Binder mutations against a thioesterase domain-containing protein

The target is a thioesterase domain-containing protein from unclassified Betaproteobacteria.

Target sequence: MTRSTAQEGVEFARDYHKKVKFAAHLGIEQIVLEPGVARMACALQPHMTNSWGIAHGGVIMTLLDVTLCMAARTLHPHSAGIMTIELSTAFIDGGKGTLQSEARVLRDGRSLIFVEGEVRNEDGTLVAKAQGTVRARQAKASE

Starting binder sequence: YRVEGLNARQRRWMRAFARRRIEVLKELAREDEAAGDPISPDAIADIETHIADIRYVLRRYFGD

Co-folded model of the target and the binder:
Amino acid sequence: MTRSTAQEGVEFARDYHKKVKFAAHLGIEQIVLEPGVARMACALQPHMTNSWGIAHGGVIMTLLDVTLCMAARTLHPHSAGIMTIELSTAFIDGGKGTLQSEARVLRDGRSLIFVEGEVRNEDGTLVAKAQGTVRARQAKASE
Amino acid sequence: YRVEGLNARQRRWMRAFARRRIEVLKELAREDEAAGDPISPDAIADIETHIADIRYVLRRYFGD
């Protein structure tokens, strides 16, 4: 594995989640970035759960969206940003404690990027699965 | 798509999810340019290619 080219994409994607204020508000943290892959985590706080202590679906969807876009961003180091076009999520089981998400690029097309991801509890229980379509925005059309 | 380790209910759900993904992708590739910002030819090709990916999964792992 050559690290110079792959590392450029990963370094470009580093800390992108901090620019997403809603993600920062939820305390979403980066665990792993590799080319086309991202793993993130979210330690659930009381305002993020229902009365049963189970993560609200919106929190899970935000974690997935951030993670999917982060995976795409590692492959597009000079884009102006990653824009979500659509996201399909299936909620499998309740999220508790610290949620861990992983996403990867399924296909990096000429215009669209197809991604998938999942969220698990710390014990490995599958909480949710998602697939989505995102797009890397051009910084300048004049370039 | 990961299909290993799924129980029967999860497999049925995953098959339905994959089929719905094809329909979502077809809608995204809609031809009507007058409805708003038309999707580009490159994006249409990307979508068609990914639909083929999903059809392969359905055929190989679900017998479709």

All the structures and binding outcomes here are computed predictions, not measurements.

The first step is Q10E/A29K, in the binder's first helix, where neither Gln10 nor Ala29 keeps a steady contact with the target. For this variant, the predicted strength of binding stays about the same. Glu10 rests against target Leu126, while Lys29 finds no lasting partner. The added contact seems to be worth little, and the starting design remains the parent sequence.

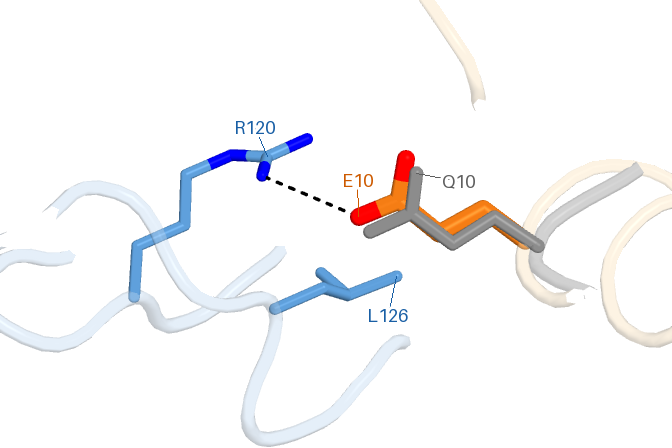
Q10E near target Arg120 and Leu126, with the old binder laid onto the new pose; the old side chain is gray, the new one orange and target residues blue. Here and below, any dashes link polar atoms that lie close in one sampled model; the text counts only contacts that most of the models share.

Next is M14R/D53P. Binder Met14 lies against target Lys129, and Asp53, in the binder's second helix, forms a salt bridge with target Arg107. The sequence containing both mutations is predicted to bind far more loosely and is set aside. The model cannot place it reliably on the target. Proline could distort the helix as well as remove the salt bridge, and arginine could be repelled by Lys129, but the effects cannot be separated.

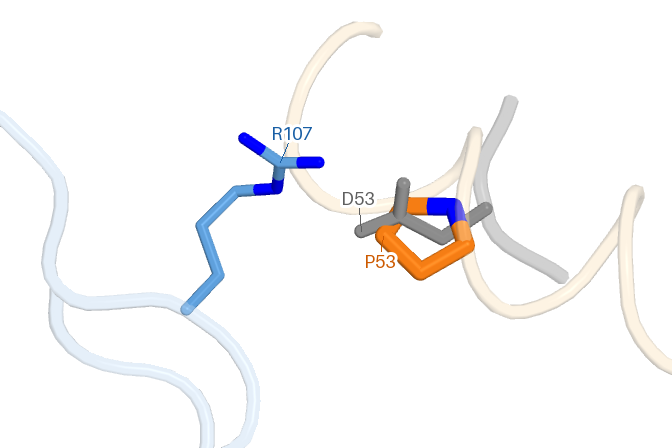
D53P and target Arg107, with the variant laid onto the parent's pose.

D42Y/T49E changes two residues of the second helix: Asp42, which pairs with target Arg110, and Thr49, which touches target Arg107. Bearing these substitutions, the binder is expected to bind with about the same strength, so the parent sequence stays. Tyr42 still leans on Arg110 without the charge pairing, while Glu49 makes a salt bridge to Arg107. Losing one bridge and gaining another may roughly cancel out.

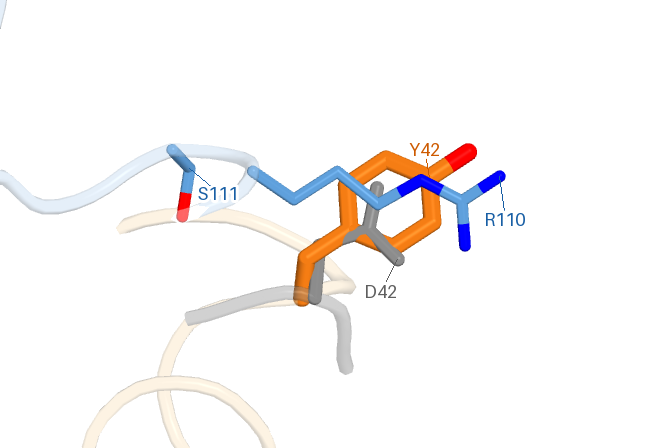
D42Y beside target Arg110 and Ser111.

T49D replaces the same threonine next to target Arg107 with a shorter acid. This variant's modelled grip is tighter than before, and it becomes the parent sequence. Asp49 sits against Arg107 as threonine did, so the contacts alone do not explain the gain. A negative charge plausibly suits the area around target Arg107 and Arg110; any such benefit from Glu49 may have been masked by the loss of Asp42.

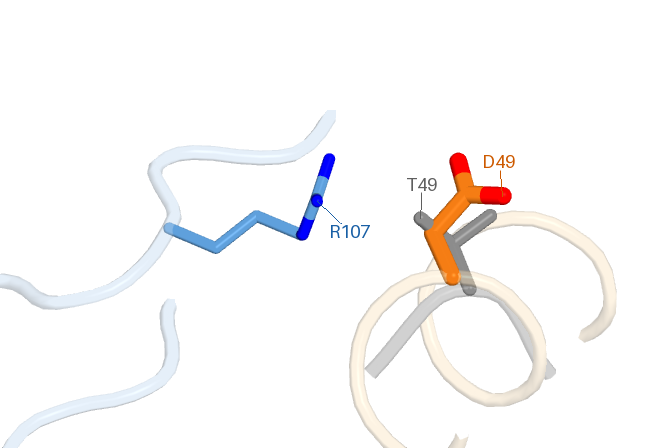
T49D beside target Arg107.

In Y1M/D32F, the binder gives up Tyr1, which touches target Leu106 and Gln131 and makes a backbone hydrogen bond to Glu116, and Asp32, which has no steady partner. As modelled, the pair appears to enhance binding, and both mutations are carried forward. Met1 only grazes the tyrosine's former partners, while Phe32, on the first helix, settles against target Leu112. Binder Ile39 also reaches target Arg135, and the backbone of binder Ala43 bonds to target Ser111. Covering the hydrophobic Leu112 is an attractive explanation, though neither mutation is tested alone.

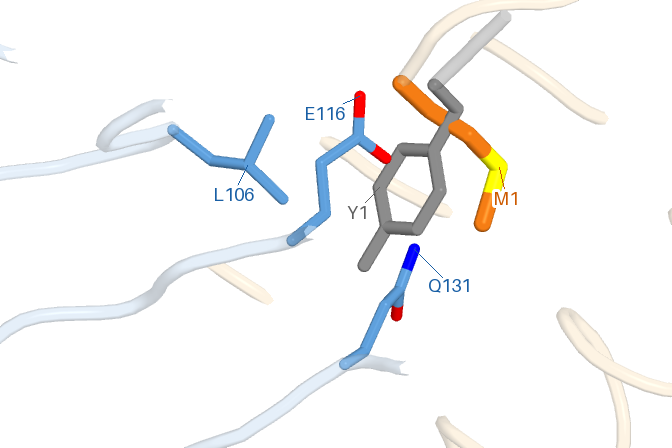
Y1M with target Leu106, Glu116 and Gln131.

L25V/I47E alters one hydrophobic residue on each helix. Binder Leu25 contacts target Phe114, and binder Ile47 contacts both Leu112 and Phe114. For this variant, the predicted strength of binding shrinks sharply, and it is dropped. No dependable bound arrangement emerges. Burying a carboxylate against this nonpolar patch should be costly, and the shorter valine may leave a gap, so either could be responsible.

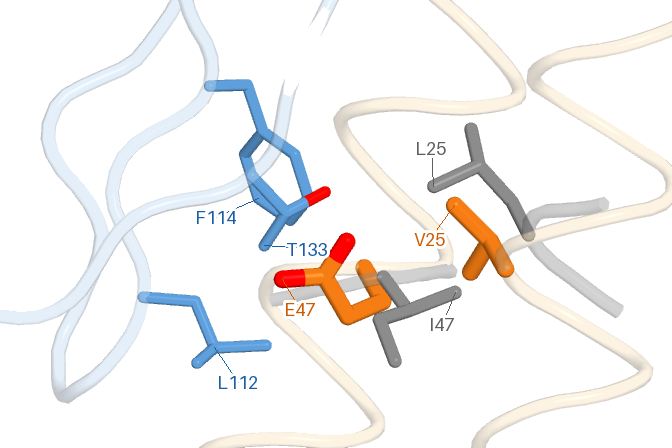
L25V/I47E near target Leu112, Phe114 and Thr133, with the variant laid onto the parent's pose.

I39D puts an acid where binder Ile39 lies against target Arg135. The sequence containing it is predicted to bind about as tightly as the parent sequence, which is retained. Asp39 forms a salt bridge with Arg135 and a hydrogen bond with target Ser111, but binder Ala43 loses its backbone bond to that serine. The new polar contacts may only repay that loss and the cost of taking water away from the charge.

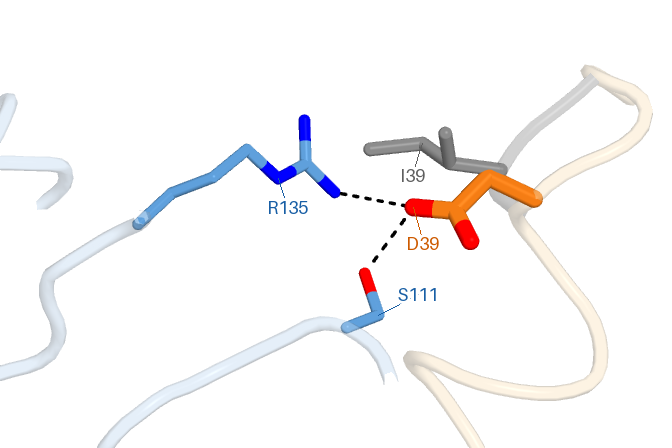
I39D with target Ser111 and Arg135.

The next step is R21T/D46W. On the first helix, binder Arg21 pairs with target Glu86 and hydrogen bonds to Gln131, Thr133 and the backbone of Gly132. On the second, binder Asp46 hydrogen bonds to the target backbone from Arg110 through Leu112 and pairs with the Arg110 side chain. Bearing these substitutions, the binder is predicted to bind far less strongly, and neither is kept. Its position on the target becomes uncertain. Threonine probably lacks the reach and charge to replace arginine, and tryptophan cannot imitate a small carboxylate cupped by a loop, though their shares of the damage are unknown.

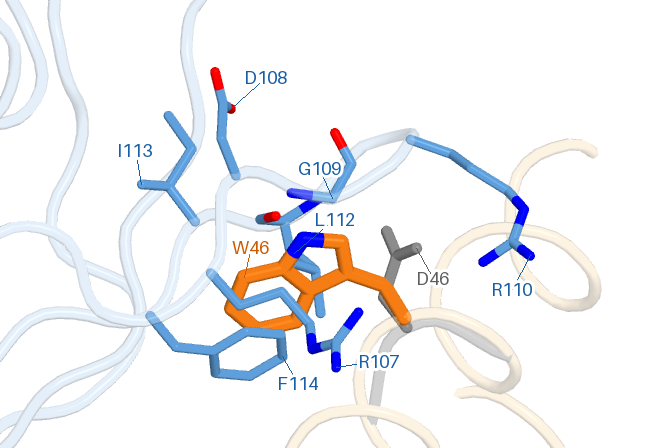
D46W against target residues Arg107 to Arg110 and Leu112 to Phe114, with the variant laid onto the parent's pose.

F17S/Y56R replaces two binder aromatics: Phe17, which lies across target Ser88, Ala130 and Gln131, and Tyr56, which makes no lasting contact. The variant's computed grip is tighter than before, making it the new parent sequence. The reason is not obvious, since Ser17 has no steady partner and Arg56 sits near the like charge of target Arg107. Elsewhere, binder Val24 now meets target Glu86 and binder Phe32 meets target Ile85, so removing bulk may let the first helix seat better.

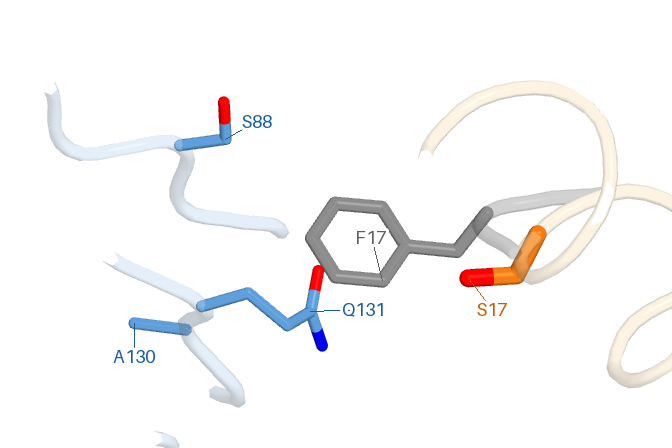
F17S with target Ser88, Ala130 and Gln131.

S17F/I39D restores the ring at the unengaged Ser17 and again replaces Ile39, which still touches target Arg135. In the model, this combination appears to impair binding, and the parent sequence stands. Phe17 contacts target Ala90 and Gln131, and Asp39 again bonds to target Ser111 and Arg135, but binder Phe32 leaves target Ile85. Since I39D alone was neutral in an earlier parent, suspicion falls on the phenylalanine.

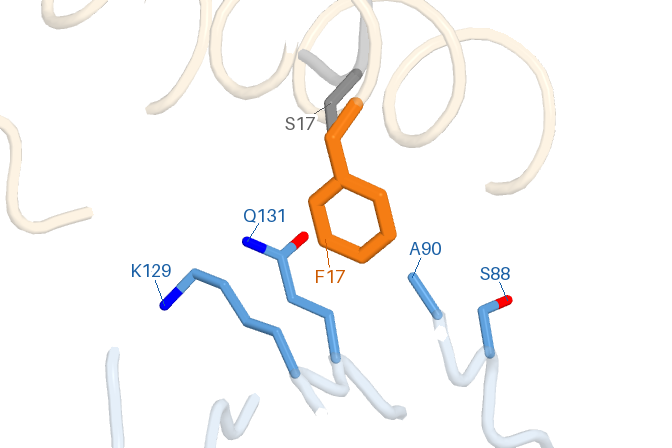
S17F with target Ser88, Ala90, Lys129 and Gln131.

R21E/I47L reverses the charge of binder Arg21, the partner of target Glu86 and Thr133, and reshapes binder Ile47 over target Leu112 and Phe114. For this variant, predicted binding strength falls steeply, and it is discarded. Leu47 keeps both hydrophobic contacts. Glu21 finds a hydrogen bond to target Ser88 but places its negative charge beside Glu86, which looks like the greater problem.

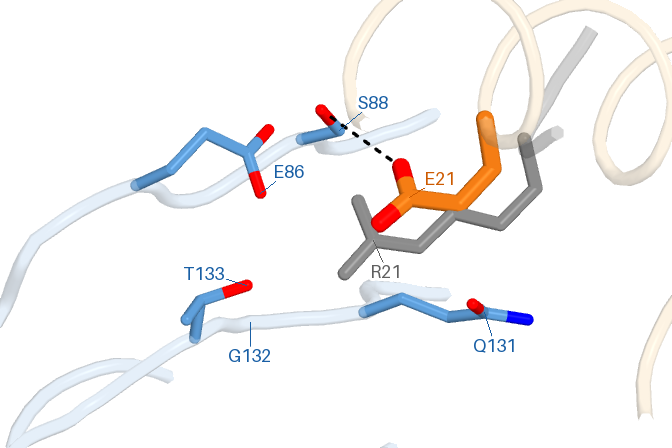
R21E in the double mutant, with target Glu86, Ser88, Gln131 and Thr133.

R21E is then tried alone, changing the partner of target Glu86 while leaving binder Ile47 in place. The sequence containing it is predicted to bind far more loosely than the parent sequence and is not kept. Glu21 still touches target Gln131, but the bond to Thr133 is gone and like charges face each other where the salt bridge was. This mutation is therefore enough for a large loss, most likely an electrostatic one.

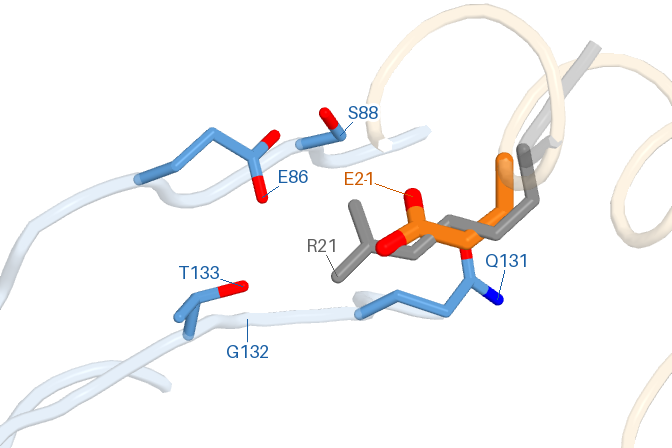
R21E alone, with target Glu86, Ser88, Gln131 and Thr133.

H50L replaces a second-helix histidine that rests on target Leu106 and Phe114. Bearing this substitution, the binder is expected to bind far less strongly, so His50 stays. Leu50 retains Phe114 but loses Leu106, and binder Asp46 loses a hydrogen bond to target Ser111. Hydrophobicity alone seems insufficient here; the flat ring may span the two target side chains in a way leucine cannot.

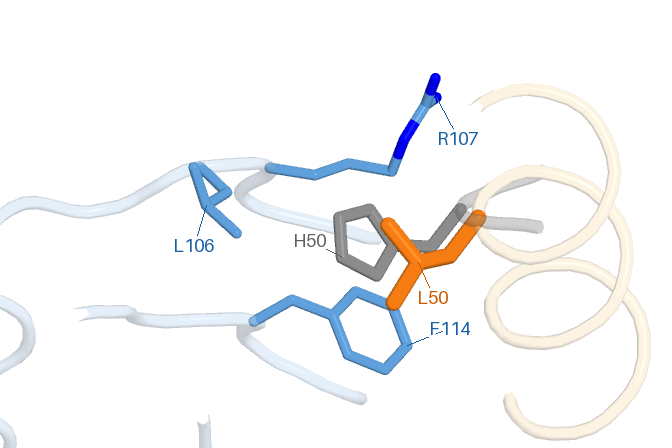
H50L with target Leu106, Arg107 and Phe114.

R21Y/D53E involves two salt bridges, from binder Arg21 to target Glu86 and from binder Asp53 to target Arg107. The variant's predicted grip is much looser than before, and the parent sequence is unchanged. Glu53 preserves its bridge, while Tyr21 hydrogen bonds to Glu86 and Thr133 and lies against Ser88 and Gln131 of the target. Neutral hydrogen bonds may be a poor substitute for the positive charge, consistent with the other replacements of Arg21, although the longer Glu53 could contribute.

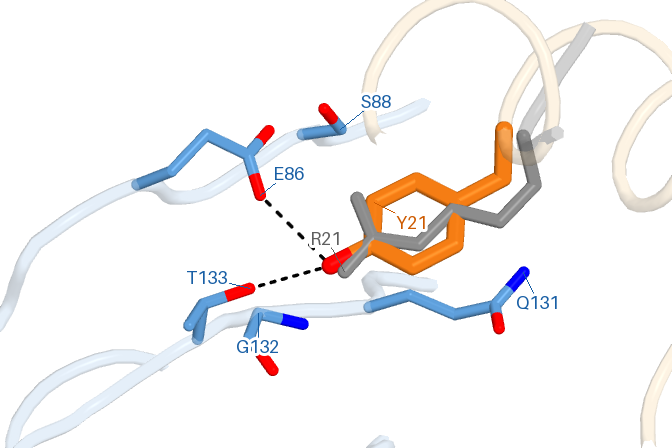
R21Y with target Glu86, Ser88, Gln131 and Thr133.

F32P exchanges the binder ring that covers target Ile85 and Leu112 for proline. As modelled, it appears to impair binding and is not adopted. Pro32 makes no steady contact, binder Ile39 parts from target Arg135, and binder Ala43 and Asp46 each lose a bond to target Ser111. This supports a useful role for the ring, though proline may also disturb the helix.

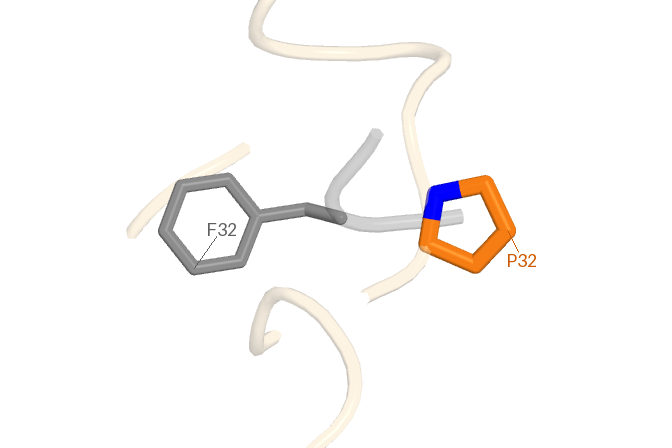
F32P, with the old binder laid onto the new pose and no target residue close enough to draw.

W13I/H50Q changes binder Trp13, which touches target Ile92, along with His50 over target Leu106 and Phe114. For this variant, the computed strength of binding drops greatly, and it is set aside. Ile13 still reaches Ile92, whereas Gln50 holds only Phe114, and binder Phe32 slips off target Ile85. The missing Leu106 contact echoes H50L, but the smaller side chain at position 13 may also have a cost.

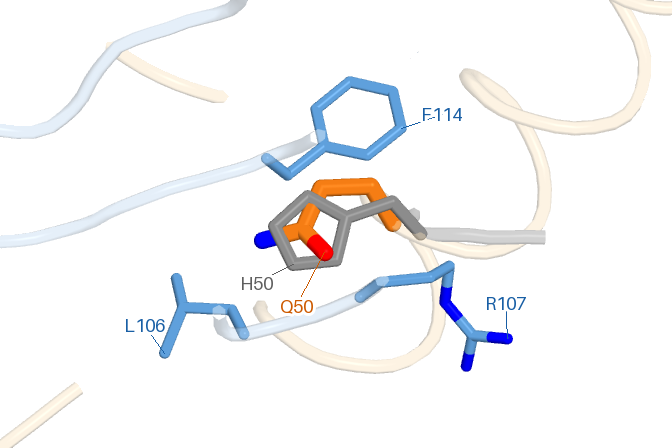
H50Q with target Leu106, Arg107 and Phe114.

W13I/H50N repeats the mutation beside target Ile92 and puts a shorter amide in place of the histidine on Leu106 and Phe114. The sequence containing this pair is predicted to bind far more loosely than the parent sequence and is dropped. Again Ile13 keeps its contact, while Asn50 touches only Phe114. Neither amide appears to reproduce the ring's fit, although both are tested only alongside W13I.

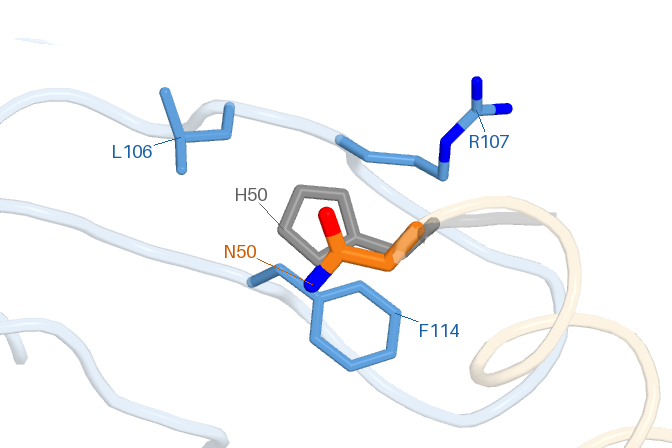
H50N with target Leu106, Arg107 and Phe114.

The best design carries Y1M/F17S/D32F/T49D/Y56R. It is predicted to bind far better than the start, with a confidently modelled interface.

Final binder sequence: MRVEGLNARQRRWMRASARRRIEVLKELAREFEAAGDPISPDAIADIEDHIADIRRVLRRYFGD

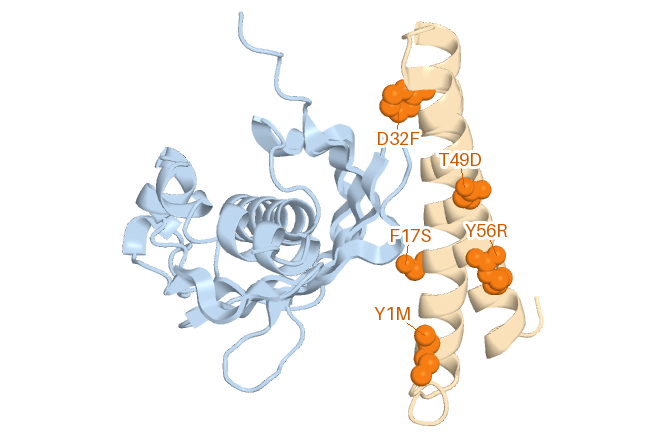
The whole final complex, with the target pale blue, the binder pale orange and side chains that differ from the start as orange spheres.

The predictions favor a binder that covers the hydrophobic face of the target's strands and matches the charges on either side. Binder Leu25 and Ile47 supply nonpolar side chains over target Phe114, with Ile47 also on Leu112, and binder Phe32 extends the cover to target Ile85. At binder position 50, histidine is preferred, being the only residue tried that touches both Leu106 and Phe114. On one side, position 21 calls for arginine to reach target Glu86 and Thr133. On the other, the models favor acids: binder Asp46 against the backbone from target Arg110 to Leu112, Asp53 paired with target Arg107, and Asp49, which in the final complex touches Arg107 and bridges to Arg110.

The same predictions argue against an acid at binder position 21, or leucine at position 50. With less certainty, they favor a small residue over phenylalanine at position 17 and discourage charge on the hydrophobic patch, bulk at position 46 and proline in either helix. An extra salt bridge, as at position 39, need not improve predicted binding, so preserving the fit of the central side chains comes first.